# Designing a nanobody against a polymerase beta nucleotidyltransferase domain

The target is a polymerase beta nucleotidyltransferase domain-containing protein from Bacillota.

Target sequence: MQPELNINAVVEYLKEQTDLAAAYLFGSFARSRARRNSDVDIAILFSQPDGDKFARFERRLDLEIALEKVVRRPVQVVDLETASPVLQRQVRKYGILLLEKDHRRRVEFDVRSRRHYFDMQRVYRLRNEAILKTLGD

Starting nanobody, numbered sequentially along the chain: QVQLVESGGGLVQPGGSLRLSCAASGSILSTLYTGWYRQAPGEQRESVASMNTEGNTRYADSVKGRFTISRDNAKNTVALQMNSLKPEDTAVYYCHAVRPIGYLNLQYWGQGTQVTVSS

Backbone model:
Amino acid sequence: MQPELNINAVVEYLKEQTDLAAAYLFGSFARSRARRNSDVDIAILFSQPDGDKFARFERRLDLEIALEKVVRRPVQVVDLETASPVLQRQVRKYGILLLEKDHRRRVEFDVRSRRHYFDMQRVYRLRNEAILKTLGD
Amino acid sequence: QVQLVESGGGLVQPGGSLRLSCAASGSILSTLYTGWYRQAPGEQRESVASMNTEGNTRYADSVKGRFTISRDNAKNTVALQMNSLKPEDTAVYYCHAVRPIGYLNLQYWGQGTQVTVSS
């Protein structure tokens, strides 16, 4: 049985933030596989694509701290734009959209993330084929 | 495993100064993101000052020019020098450290130290 998560309280907190374009629940809670000690995983897309790295790291920490009080368990907040292509795909495929304040930015990110993932898969396929040829049978 | 212990809080008059110190064990602070948060009654915990592993610092607007964060690597401590204190600085101050591991942030907190600014 999955532990309860107060999604409404999470959404209400996130709505008050003026620097978010979108936010997703992902990880075990989004896939209905959460356990007693599961973290809550939130992916965010900042309103501005360009930002000071230190300021953004600190902003994510502030969000984690506030949300941990809301949900009474550890929270991880990921910057979706700088996450790995694999993680971005997992959020796109299995994530639950909690908030969308900037539809255009979210859609533009989605398109770029899909293209980048496809390009990376092509590179990995070519590399794997080369490895298999060198290993032989 | 990382333990943080604050000291230096107390009662001070407006315009006064205090120096908070945070001693760490179980890890080397220069390898961590470190900082100070504060929380007044009925309010949310807010960032006051922070330092990354490279030594770059950031401050809340409400404390810029009055507060200074510093780290002493030999003593494995981080300090907050608080000058020109105001009644609105009254809060419990928490030492904070973060170890980034991939996309995860392992956070560590002290128990907090009370700062009261009152005439």
């Amino acid at each position: 049985m999955q532990p309860e998560l107060n999604i409404n309280a999470v959404v209400e907190y996130l709505k008050e933030q003026t620097d978010l374009a979108a936010a997703y629940l992902f990880g075990s809670f989004a896939r209905s596989r959460a356990r007693r000690n599961s973290d809550v995983d939130i992916a965010i897309l900042f309103s501005q694509p360009d930002g000071d790295k230190f300021a953004r790291f600190e902003r994510r920490l502030d969000l984690e701290i506030a949300l941990e009080k809301v949900v009474r368990r550890p929270v991880q907040v990921v910057d979706l734009e700088t996450a790995s292509p694999v993680l971005q795909r997992q959020v796109r495929k299995y994530g639950i959209l909690l908030l969308e304040k900037d539809h255009r930015r979210r859609v533009e990110f989605d398109v770029r993330s899909r293209r980048h993932y496809f390009d990376m898969q092509r590179v990995y396929r070519l590399r794997n084929e080369a490895i298999l040829k060198t290993l032989g049978d | 495993q990382v333990q943080l212990v604050e000291s230096g809080g107390g009662l001070v008059q407006p315009g006064g100064s205090l120096r908070l110190s945070c001693a760490a064990s179980g890890s080397i602070l220069s390898t961590l993101y470190t900082g100070w948060y504060r929380q007044a009654p009925g309010e949310q915990r807010e960032s006051v000052a922070s330092m990354n592993t490279e030594g770059n610092t950031r401050y809340a607007d409400s404390v810029k020019g009055r507060f200074t964060i510093s780290r002493d690597n030999a003593k494995n401590t981080v300090a907050l020098q608080m000058n020109s204190l105001k009644p609105e600085d009254t809060a419990v101050y928490y030492c904070h450290a973060v170890r980034p591991i991939g996309y995860l942030n392992l956070q560590y907190w002290g128990q907090g130290t009370q700062v009261t600014v009152s005439s």

All structures and binding outcomes here come from prediction, not from measurement.

## 1. S50G

Does S50G make the nanobody bind the target better? No, it is predicted to bind worse than the starting design. S50, in CDR2, hydrogen-bonds to E58 on a target helix. Glycine has no side chain to make that bond, which may explain the loss, though the variant cannot be placed on the target with confidence.

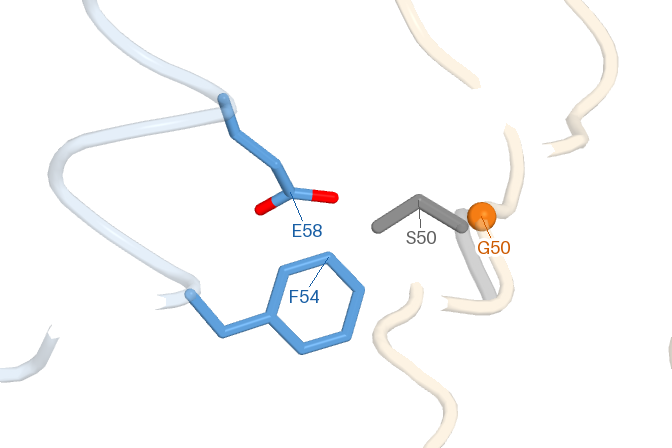
S50G near target F54 and E58, with the old side chain in gray, the new in orange and target residues in blue. These views use one predicted model apiece and draw its polar contacts as dashes; only those that persist from model to model count as bonds in the text.

## 2. L104I

Does binding drop with L104I? No, predicted binding climbs. Leucine and isoleucine at this CDR3 position both rest against Q76 on a target strand, so the contacts do not explain the gain. This variant becomes the best design so far.

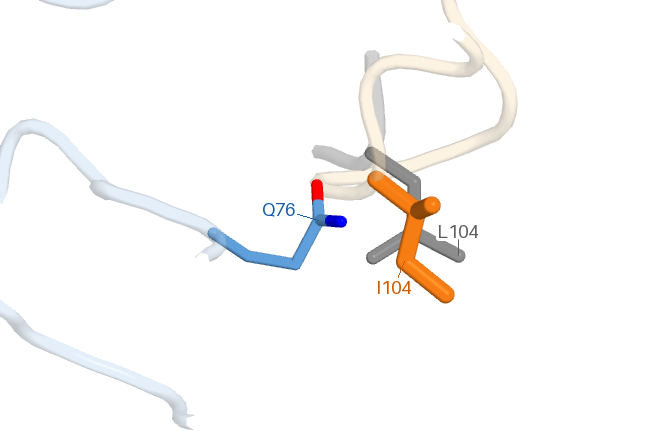
L104I beside target Q76.

## 3. R58K and N105R

Do R58K and N105R together improve or worsen binding? They worsen it in the prediction. In CDR2, lysine still touches target F54 and E58 but lacks the arginine's salt bridge to E58. In CDR3, R105 trades a hydrogen bond to target E64 for a salt bridge, while bringing positive charge close to target R60. The binder's framework Y37 also loses its hydrogen bond to target D62. Either change could be responsible, and neither is kept.

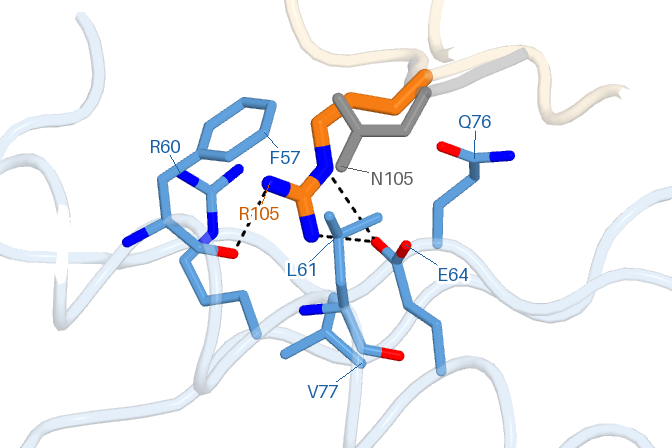
N105R among target F57, R60, L61, E64 and Q76.

## 4. P100E

Would P100E impair recognition of the target? No, recognition is expected to improve. The CDR3 proline only grazes target F57, whereas glutamate lies against the ring, and the binder's Y33 gains contact with target E58. No salt bridge appears, so closer packing is a likelier explanation than charge. E100 joins the best design so far.

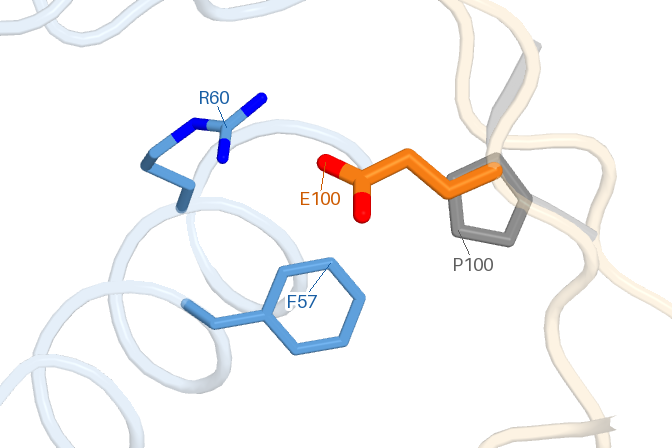
P100E near target F57 and R60.

## 5. R58V

Does R58V strengthen binding? No, predicted binding is far weaker. In the best design so far, the binder's R58 forms salt bridges with target D52 and E58 and lies along F54 and A55. Valine, short and uncharged, touches only F54 and E58. Losing both reach and charge beside these acids probably accounts for the fall, and arginine stays.

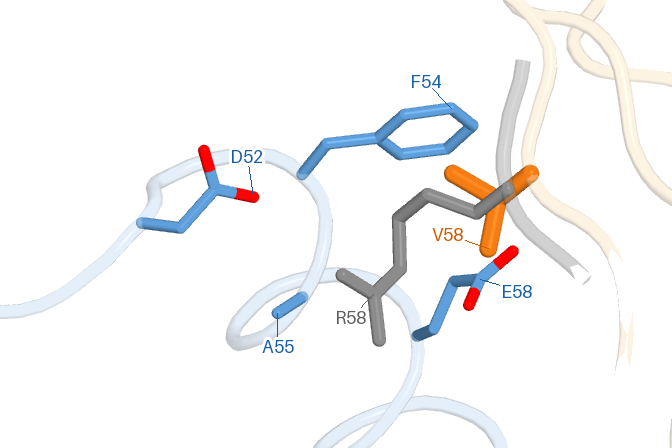
R58V with target D52, F54, A55 and E58.

## 6. N52F and E100T

Does binding fall with N52F and E100T? No, it rises in the model. In CDR2, asparagine touches only target F54, while phenylalanine spreads across F54, F57 and E58, a plausible match for this aromatic patch. Meanwhile T100 gives up most of the contact with target F57, and the binder's Y33 and S50 lose touch with F54. The credit cannot be divided, and both changes are carried forward.

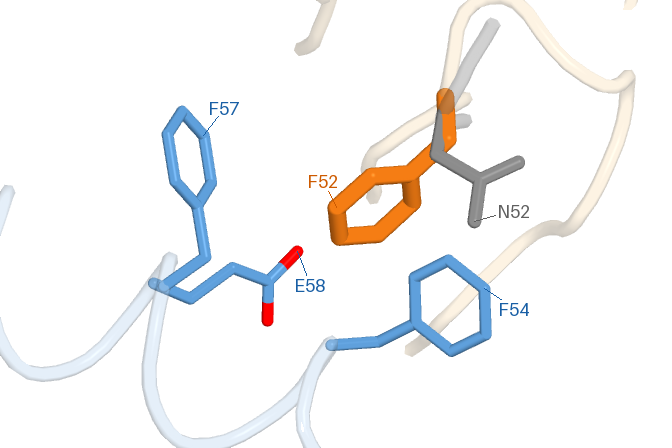
N52F against target F54, F57 and E58.

## 7. R58L

Is R58L a help or a hindrance? A hindrance, as predicted binding worsens. Leucine preserves the arginine's packing on target F54, A55 and E58, but not its salt bridges to D52 and E58. A new hydrogen bond from the binder's S47 to target E58 is not enough to compensate. Packing alone seems insufficient here, so R58 remains.

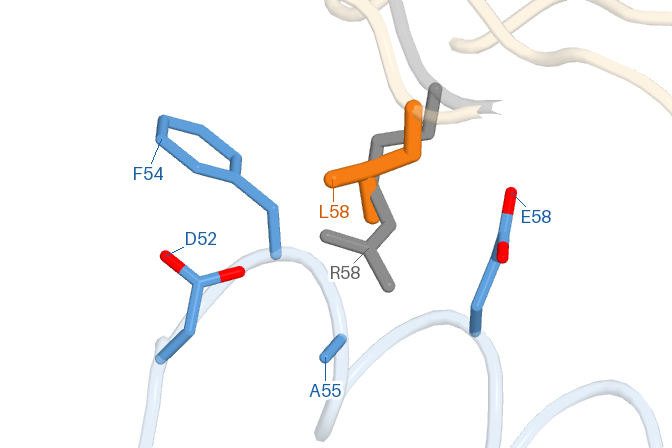
R58L with target D52, F54, A55 and E58.

## 8. F52H and N56D

Would F52H with N56D impair recognition? No, predicted recognition stays steady. Histidine covers target F54, F57 and E58 as phenylalanine does, and adds a hydrogen bond to E58. Nearby in CDR2, aspartate keeps the asparagine's contact with target F54. The similar packing may explain the tie, and the best design so far is unchanged.

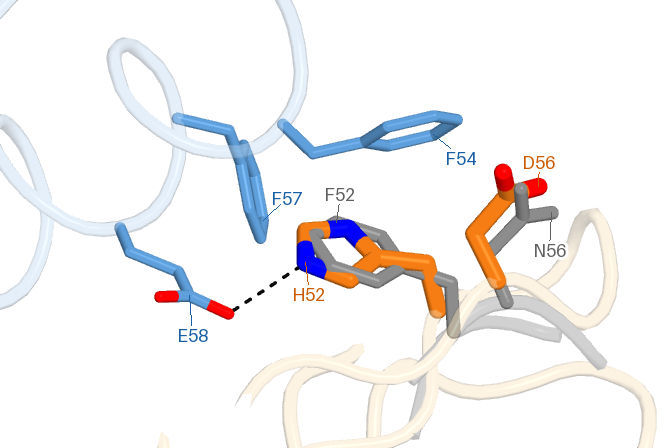
F52H and N56D near target F54, F57 and E58.

## 9. S50E

Does S50E give better binding? No, the prediction is far worse, and no reliable bound arrangement emerges. The binder's serine hydrogen-bonds to target E58. Glutamate would put a longer, negative side chain beside that acid, so repulsion and crowding are reasonable guesses. The change is discarded.

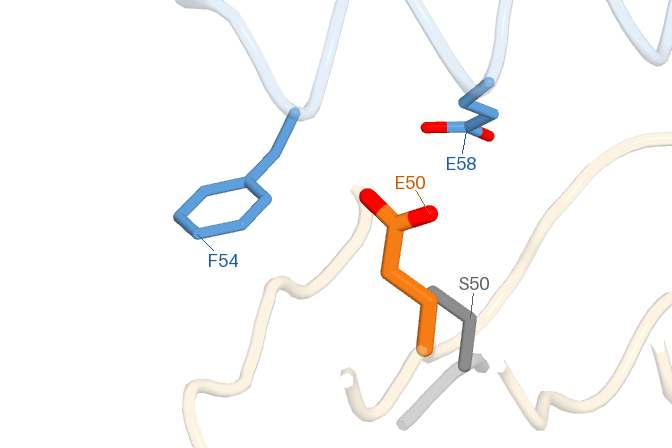
S50E near target F54 and E58.

## 10. N105D

Does binding drop with N105D? No, it holds about level in the model. Aspartate gains a salt bridge to target R60 but replaces the hydrogen bond to target E64 with an encounter between like charges, and these effects may cancel. Packing on target L61 and the backbone hydrogen bond to Q76 persist. N105 stays.

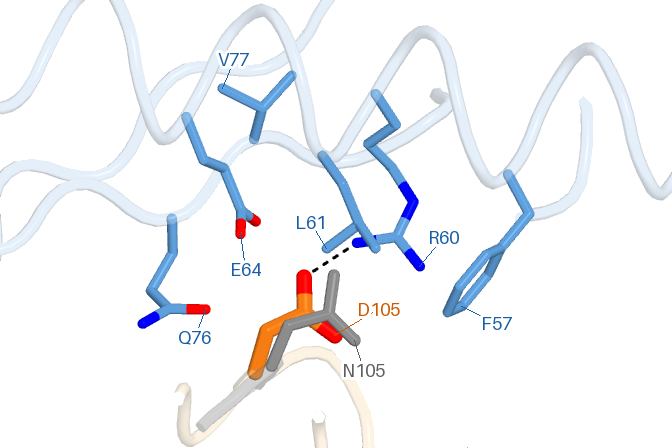
N105D among target F57, R60, L61, E64 and Q76.

## 11. Y33F and Q107H

Do Y33F and Q107H together improve or worsen binding? They improve it, by prediction. In CDR1, phenylalanine keeps the tyrosine's packing on target F57, E58 and L61 and gives up its hydrogen bond to E58. In CDR3, histidine does what glutamine did, touching target L61 and I65 and hydrogen-bonding to E64. These contacts neither explain the gain nor show which change supplies it. Both enter the best design so far.

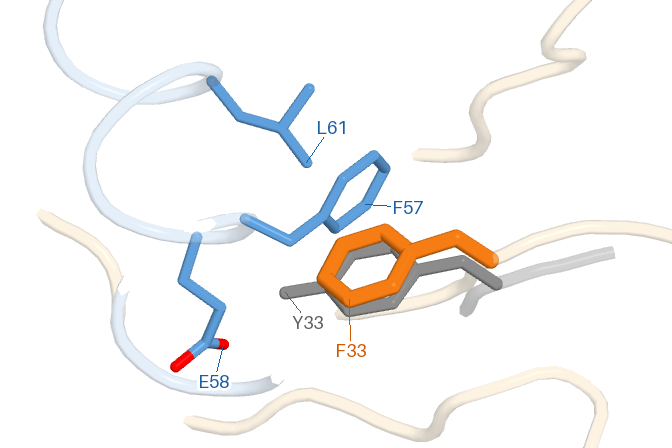
Y33F against target F57, E58 and L61.

## 12. F52N and I104L

Would F52N and I104L, both returns to starting residues, impair recognition? No, it is expected to stay about the same. N52 touches only target F54, losing F57 and E58, while L104 still rests on target Q76. However, the binder's F33 and S50 now reach target F54, and its N105 reaches F57. Neighbors may be filling in for the missing ring, which suggests F52 is not essential in this setting. With no gain, F52 and I104 are retained.

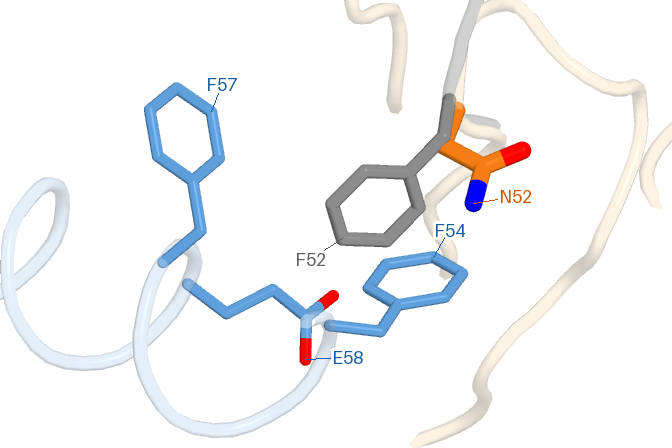
F52N near target F54, F57 and E58.

## 13. V98I

Does V98I make for tighter binding? No, modelled binding is worse. Both residues at this CDR3 position sit against L61 on the target helix. The extra carbon may crowd a snug spot, but the contacts show no cause. Valine stays.

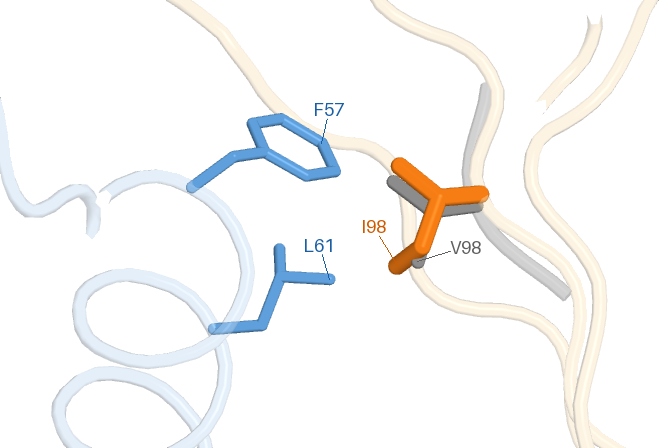
V98I beside target F57 and L61.

## 14. S50R

Does binding fall with S50R? Yes, predicted binding falls sharply. Arginine might seem a natural partner for target E58, which the serine hydrogen-bonds to. Instead the nanobody docks differently, with R50 forming salt bridges to target E64 and E68 and a hydrogen bond to the backbone of V75. Taken with glycine and glutamate, this suggests the original arrangement needs a small polar side chain here. S50 is kept.

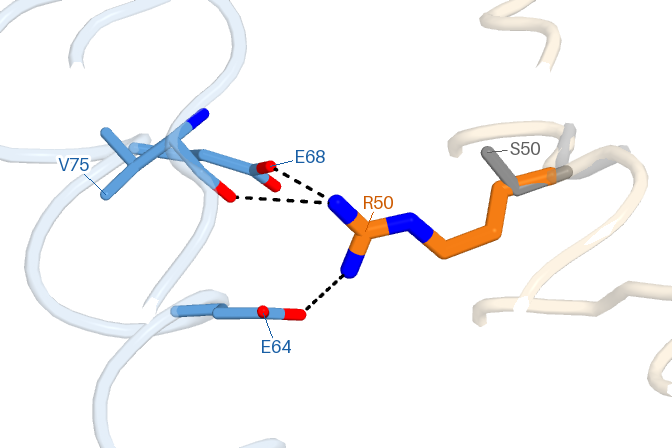
S50R with target E64, E68 and V75, the old binder laid onto the new pose.

## 15. N105F

Is binding better or worse with N105F? Far worse, the prediction says. Phenylalanine adds packing on target F57 and R60 and keeps the backbone bond to Q76, but loses the hydrogen bond to E64. The binder's Y103 also slips off target Q76. Since aspartate is tolerated without that E64 bond, the trouble is more likely a bulky, nonpolar ring between charged target residues. The variant is set aside.

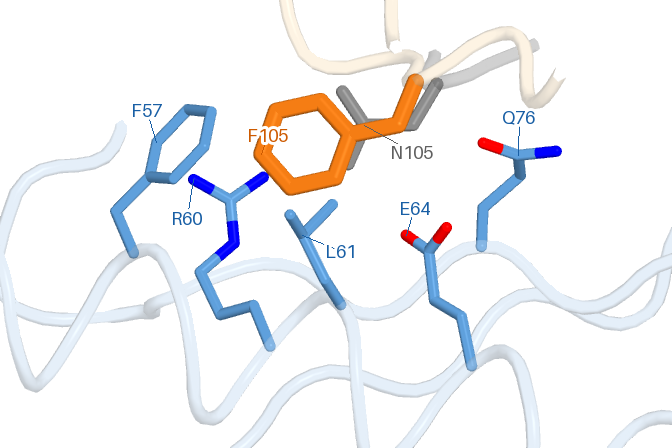
N105F among target F57, R60, L61, E64 and Q76.

## 16. V98A and Y103V

Would V98A with Y103V impair recognition? Yes, predicted recognition is severely impaired. A98 still touches target L61. Further along CDR3, Y103 spans target F26, Q76, V78 and L87, whereas valine only brushes R60 and Q76. Losing that largely hydrophobic contact is the likelier cause, although the alanine may contribute. Neither change is adopted.

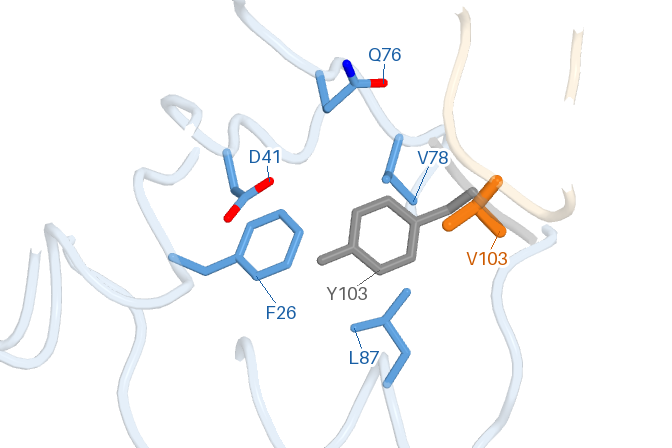
Y103V with target F26, D41, Q76, V78 and L87.

## 17. H107R

Does H107R improve binding? No, computed binding declines. Arginine forms salt bridges with target E64 and E68 but gives up the histidine's packing on L61 and I65. Those hydrophobic contacts appear to be worth more than the added charge pairs, so H107 stays.

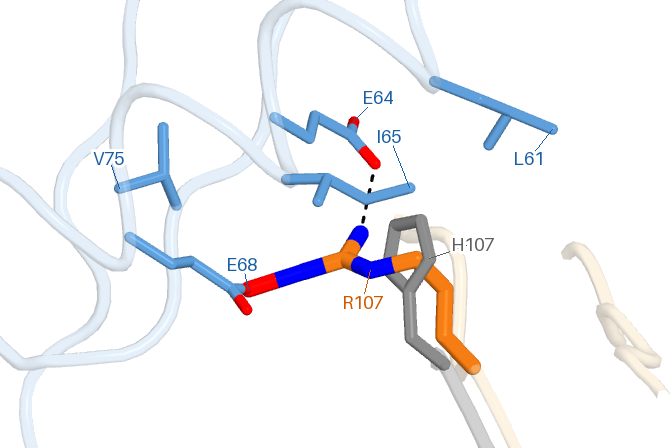
H107R with target L61, E64, I65, E68 and V75.

## What this target wants from a binder

The best design overall is the variant from trial 11, carrying Y33F, N52F, P100T, L104I and Q107H. It is predicted to bind far better than the starting design, with a confidently modelled interface.

Final sequence: QVQLVESGGGLVQPGGSLRLSCAASGSILSTLFTGWYRQAPGEQRESVASMFTEGNTRYADSVKGRFTISRDNAKNTVALQMNSLKPEDTAVYYCHAVRTIGYINLHYWGQGTQVTVSS

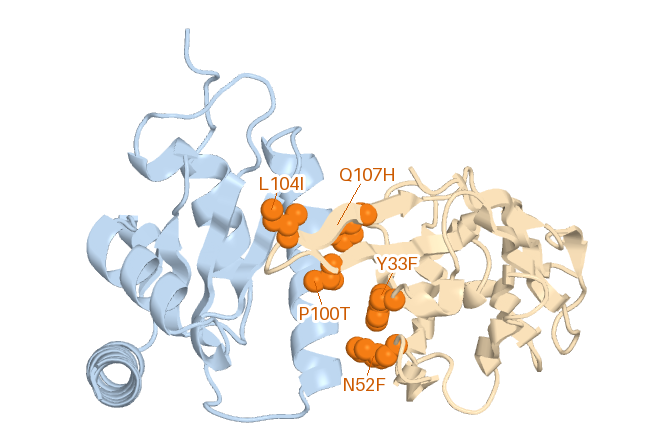
The final complex, with the target in pale blue, the binder in pale orange and side chains that differ from the start as orange spheres.

The predictions favor a binder that covers the hydrophobic helical face formed by target F54, F57, L61 and I65. The binder's F33, F52, V98, H107 and framework Y37 and W109 do this, with Y37 also hydrogen-bonding to target D62. Valine is preferred to isoleucine at binder position 98, while position 52 looks more forgiving. A large aromatic side chain at 103 appears to suit the neighboring patch of target F26, V78 and L87.

They also favor well-fitted partners for the target's acids. That means a small serine at binder position 50 for E58, and arginine at 58 for D52 and E58. Near target E64, it means a compact polar residue at 105 and one at 107 that both hydrogen-bonds and packs.

The predictions weigh against glycine or long charged residues at 50, aliphatic replacements at 58, phenylalanine at 105, arginine at 107, and shrinking 98 and 103 together. On this surface, an added salt bridge or broader contact is no assurance of better predicted binding when it costs the existing fit.